The starting design is a 112-residue nanobody set against HypA, a nickel metallochaperone of hydrogenase maturation from Hyphomicrobiales. All the structures and outcomes described here come from computation, not experiment.

Target sequence: MHEASIAMSILRIAVTAMEDQHDAEVDLIRISIGKLKAIEPELLVHSFSALSKGTVCEKARLDYREIPVTVRCRSCEAISEIQRFRFHCAECRGTDLEILTGRELRVEKILAMPVQTRGLSKHVCGSC

Starting binder: EVQLVESGGGLVQAGGSLRLSCVASGITFGLDPVAWYRQPPGNERDWVATIQGGYLEYADSVKGRFTVSRDNAKNTLYLQMNSLEPEDTATYYCWDAAEEIWGQGTLVTVSS

Residues are numbered sequentially along each chain, not by an antibody scheme. The binder lies across the target loop running from Arg84 to His88. Its Pro33 and Thr50 touch target Phe85 and Phe87, and its Trp47, Trp95 and Ala97 also gather around Phe87. Binder Glu57 forms salt bridges with target Arg84 and Arg86, as binder Glu100 does with target Arg103. From the framework, Tyr37 hydrogen-bonds to the backbone of target Phe87, and Arg45 to target Thr95. This design is the first parent sequence, and any mutant that outperforms its parent replaces it.

The first mutant combines Y55F and W95F. Binder Tyr55, in CDR2, rests on target Arg84 and Phe85, and Trp95, in CDR3, on target Phe87 and Ile99. According to the prediction, the pair makes the binder much worse at holding the target. No reliable pose emerges. Both positions stay aromatic, so a ring at each is apparently not enough.

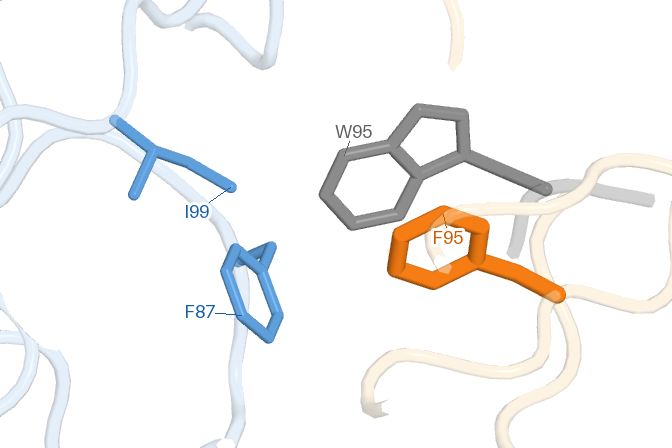
W95F beside target Phe87 and Ile99, with the old side chain gray, the new one orange and target residues blue. In every panel, a dashed line is a polar contact in that particular model; some don't hold up in repeat predictions, and the text doesn't count them.

Next, A35R changes a CDR1 alanine with no steady target contact, while Y55T removes the ring lying on target Arg84 and Phe85. Together they greatly weaken predicted binding. The binder cannot be placed with confidence, and this mutant alone does not separate the added bulk and charge from the lost ring.

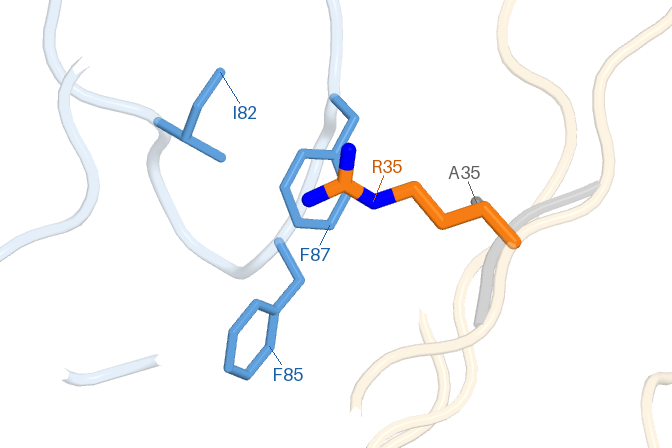
A35R, laid onto the parent's pose, with target Ile82, Phe85 and Phe87.

Y55F alone takes only the hydroxyl from the tyrosine touching target Arg84 and Phe85. Introduced into the binder, it gives a lower computed affinity. Phenylalanine touches the same residues, so the contacts do not explain the loss. The decline is milder than with W95F included, suggesting that the binder's large Trp95 ring matters.

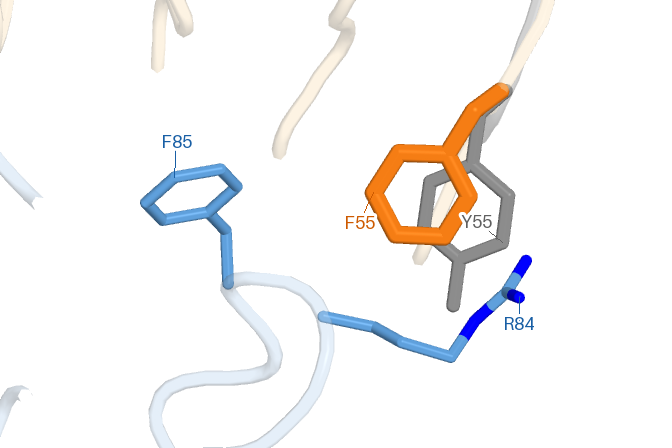
Y55F with target Arg84 and Phe85, the old binder laid onto the new pose.

Y55P with E57D replaces that tyrosine and shortens the CDR2 glutamate paired with target Arg84 and Arg86. The binder is predicted to hold the target less well. Aspartate keeps the salt bridges, but proline has no steady contact. Binder Leu56 now meets target Phe85, while binder Trp47 leaves target Phe87 and binder Tyr58 loses its backbone hydrogen bond to target Arg86, which suggests a shifted CDR2.

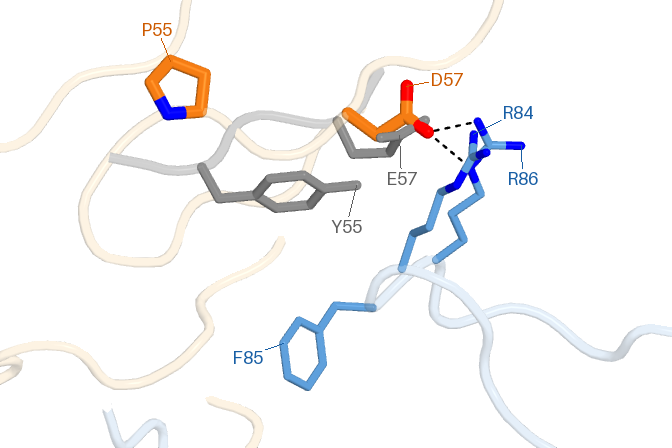
E57D and Y55P with target Arg84, Phe85 and Arg86.

At the same positions, facing target Arg84 through Arg86, Y55R and E57L are made together. They sharply weaken modelled binding, leaving no dependable pose. Removing an acid and adding a positive charge beside target arginines plausibly turns attraction into repulsion, though neither mutation is isolated.

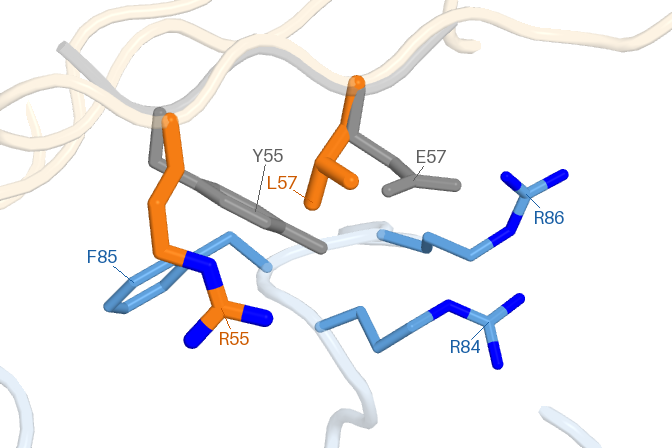
E57L and Y55R, laid onto the parent's pose, with target Arg84, Phe85 and Arg86.

E100L puts leucine in place of the CDR3 glutamate that lies against target Ile99 and pairs with target Arg103. The predicted affinity is severely compromised, and the binder's position becomes uncertain. Leucine could offer nonpolar contact to the isoleucine, but that probably cannot repay the lost salt bridge.

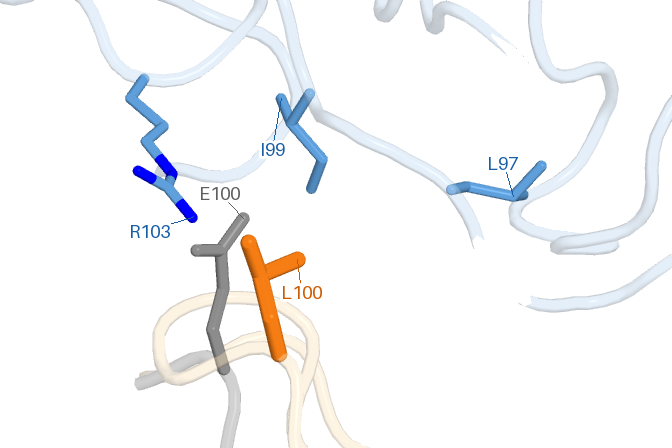
E100L with target Leu97, Ile99 and Arg103.

Y55P by itself exchanges the ring on target Arg84 and Phe85 for proline. By prediction, it makes the binder far worse at holding the target. No trustworthy pose is found. Proline restricts the backbone and lacks an amide hydrogen, so it may distort CDR2; why it costs less alongside E57D is unclear.

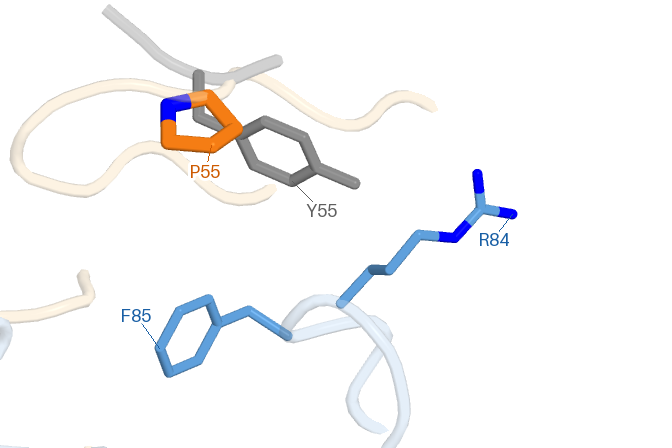
Y55P with target Arg84 and Phe85.

Q52E turns a CDR2 amide touching target Ala38 and Phe85 into an acid of similar size. The mutation weakens predicted binding. Glutamate retains only Phe85, binder Pro33 and Thr50 come away from target Phe87, and binder Arg45 loses its bond to the side chain of target Thr95. A charge may be costly to strip of water beside this nonpolar patch.

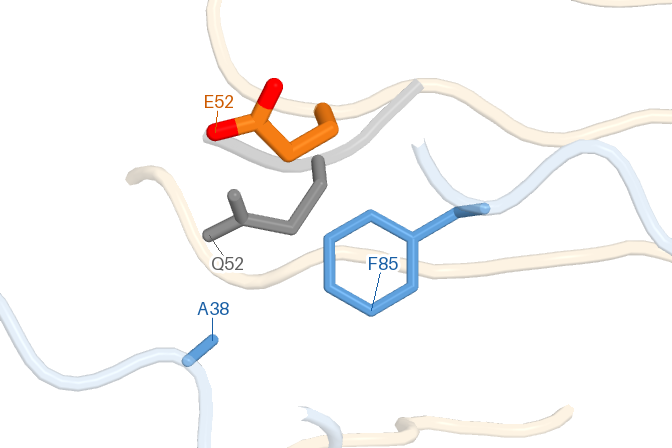
Q52E with target Ala38 and Phe85.

P33I alters the CDR1 proline nestled among target Leu36, Phe85 and Phe87. Introduced into the binder, it gives a much lower computed affinity, with no well-defined complex. Isoleucine is also nonpolar, so the likely requirement is proline's compact shape or its hold on the backbone.

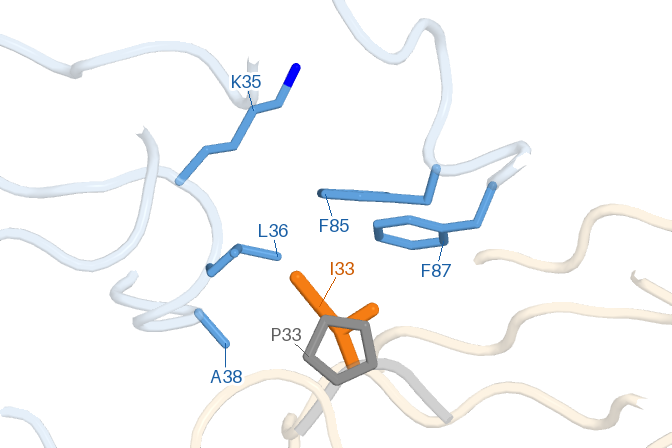
P33I with target Leu36, Ala38, Phe85 and Phe87.

Y55T, now alone, puts a small hydroxyl-bearing residue where tyrosine meets target Arg84 and Phe85. According to the prediction, the binder is about as good at holding the target, and the parent sequence is kept. Threonine has no steady contact. Binder Pro33 trades target Phe87 for Ala38, binder Tyr37 loses target Phe87 and Thr95, and binder Glu44 meets the like-charged target Asp96. These shifts do not explain the tolerance, but the outcome points to A35R as the likely liability in the earlier pair.

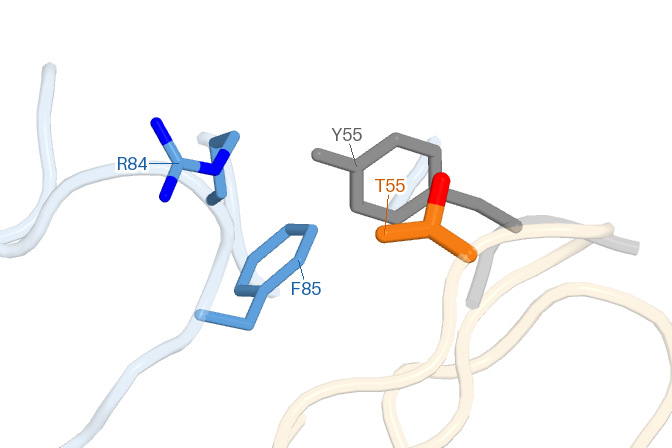
Y55T with target Arg84 and Phe85.

Y58F and A98F come together. Binder Tyr58, in CDR2, hydrogen-bonds through its backbone to target Arg86, and Ala98, in CDR3, only grazes target Arg103. The pair improves predicted binding, and this mutant becomes the parent sequence. Binder Phe58 keeps the backbone bond, while Phe98 spreads over target Leu36, Lys37 and Arg103. A ring suits leucine and the hydrocarbon stems of lysine and arginine, a plausible source of the gain, although neither mutation is tested alone.

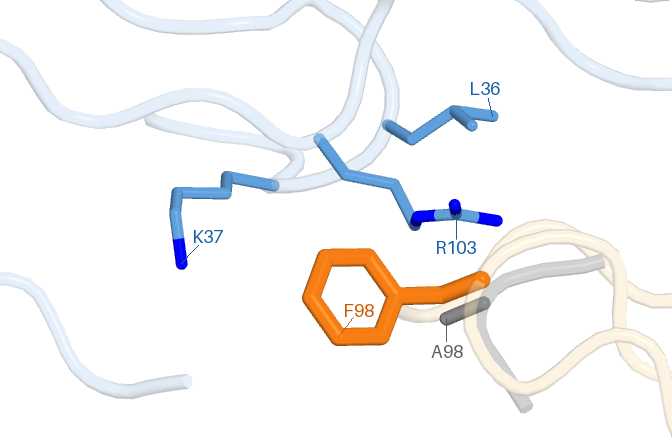
A98F with target Leu36, Lys37 and Arg103.

On this new parent, Y55K replaces the tyrosine against target Arg84 and Phe85 with lysine. The modelled affinity falls steeply. Lysine finds no lasting partner, and although binder Glu100 gains packing against target Arg103, binder Pro33 leaves target Phe87 and binder Arg45 loses its hydrogen bonds to target Thr95. Since threonine gives up the ring harmlessly, positive charge near the target's arginines is the likelier problem.

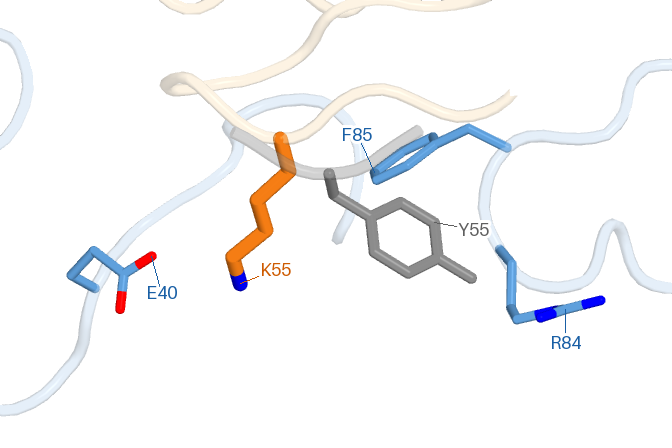
Y55K with target Glu40, Arg84 and Phe85.

E57Q neutralizes the glutamate that bridges target Arg84 and Arg86. The prediction has the binder holding the target far less well, with no credible pose. Because glutamine nearly preserves the shape, the negative charge appears to be what this position contributes.

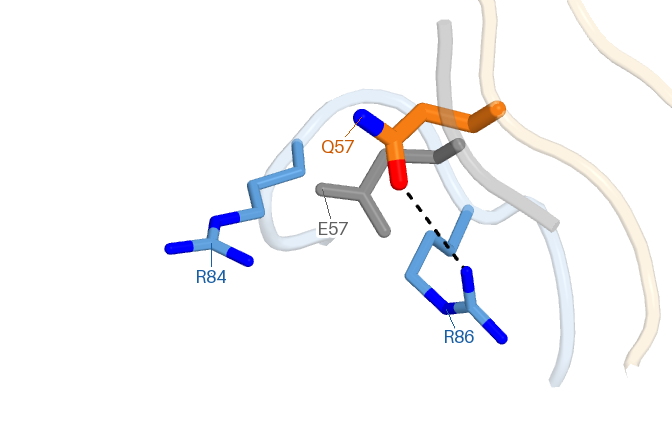
E57Q with target Arg84 and Arg86.

A97V enlarges the CDR3 alanine touching target Phe87. It has essentially no effect on predicted binding and is not carried forward. Valine keeps Phe87 and adds target Leu36; binder Gln52 bonds to the backbone of target Lys35, and binder Asp60 pairs with target Arg86. However, binder Pro33 loses target Phe85 and Phe87, and binder Tyr55 loses target Arg84, so gains and losses may cancel.

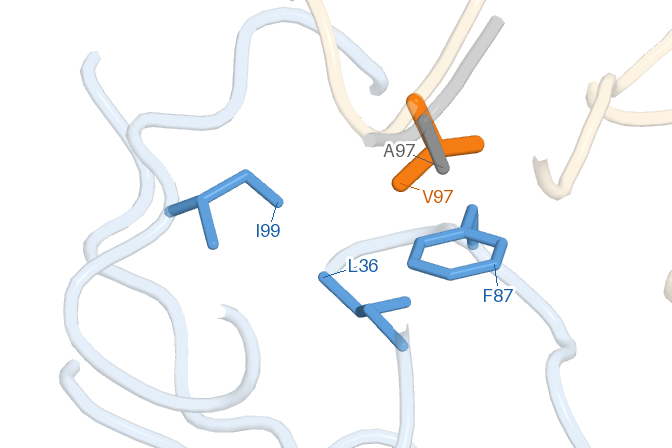
A97V with target Leu36, Phe87 and Ile99.

T50R is paired with E100K. Binder Thr50, in CDR2, bonds to the backbone of target Phe85 and touches both it and Phe87, while binder Glu100 contacts target Ile99 and Arg103. Introduced together, the mutations give a far poorer computed affinity and no settled pose. Arginine may crowd the phenylalanines and lysine may repel Arg103; either could suffice.

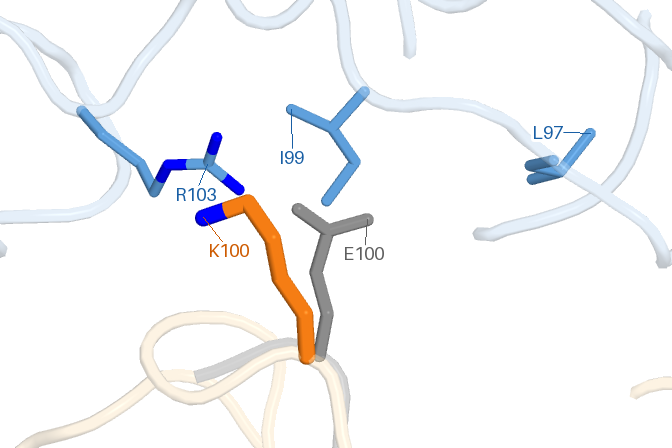
E100K, laid onto the parent's pose, with target Leu97, Ile99 and Arg103.

A97R puts a long, charged side chain in place of the methyl group on target Phe87. According to the prediction, it makes the binder much worse at holding the target. The binder's placement is unresolved. A nonpolar site that accepts alanine or valine probably lacks the room or the polar partners for arginine.

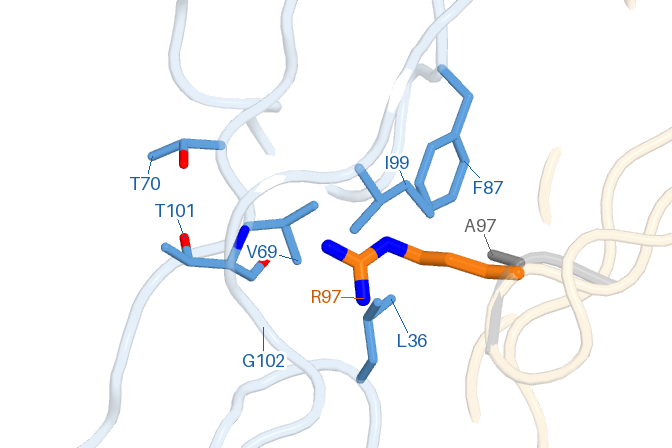
A97R, laid onto the parent's pose, with target residues including Leu36, Phe87 and Ile99.

A97L and E100I change both the alanine on target Phe87 and the glutamate at target Ile99 and Arg103. They greatly weaken modelled binding, and no pose is reliable. Losing the salt bridge could account for this, as with E100L, so the effect of binder Leu97 remains unknown.

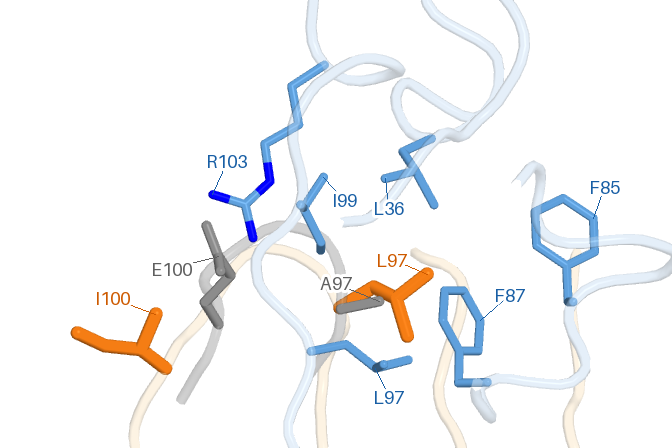
A97L and E100I with target residues including Leu36, Phe87, Ile99 and Arg103.

Q52A trims the glutamine touching target Ala38 and Phe85 to a methyl group. The predicted affinity is improved, and the mutation is kept. Alanine touches only Phe85, and the backbone of binder Phe98 gains a hydrogen bond to target Arg103. Glutamate also loses Ala38 yet fares worse, so the benefit may come from clearing polar bulk away from a nonpolar surface.

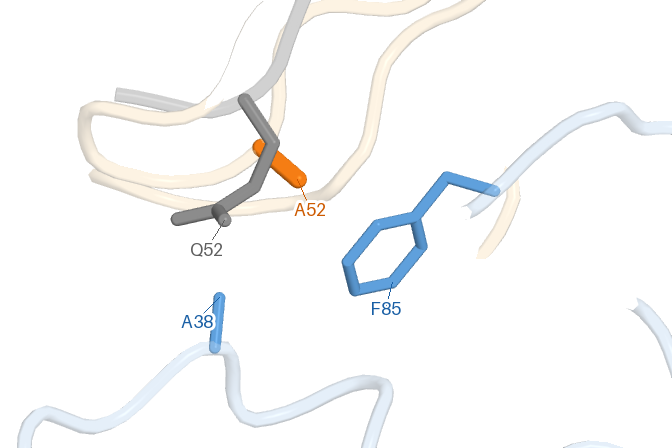
Q52A with target Ala38 and Phe85.

The best design overall carries Q52A, Y58F and A98F. It is predicted to bind far better than the starting design, with moderate confidence in the modelled interface.

Final binder: EVQLVESGGGLVQAGGSLRLSCVASGITFGLDPVAWYRQPPGNERDWVATIAGGYLEFADSVKGRFTVSRDNAKNTLYLQMNSLEPEDTATYYCWDAFEEIWGQGTLVTVSS

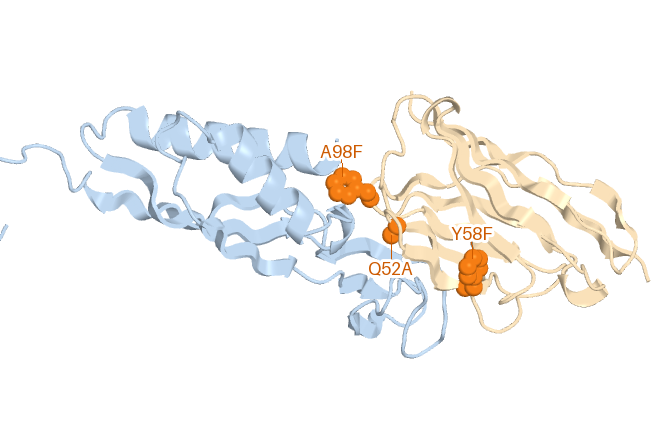
The whole final complex, with the target pale blue, the binder pale orange and the side chains changed by Q52A, Y58F and A98F as orange spheres.

Against this target, the predictions favor a binder that fits closely around target Phe85 and Phe87 and answers the nearby arginines with acids. On the binder, that means keeping Pro33, Trp95 and a small nonpolar residue at 97, with an acid at 57 for target Arg84 and Arg86 and Glu100 for target Arg103. Binder Tyr37, Arg45, Trp47 and Thr50 support the interface, though none is tested alone. The predictions also favor alanine at binder position 52 and, in company with Phe58, a phenylalanine at 98 that reaches target Leu36, Lys37 and Arg103. Binder position 55 accepts tyrosine or threonine, but fares worse with phenylalanine and far worse with proline or lysine. The other changes to avoid in the binder are removing the negative charge at 57 or 100, placing an acid at 52, and introducing arginine at 97 or, probably, at 35.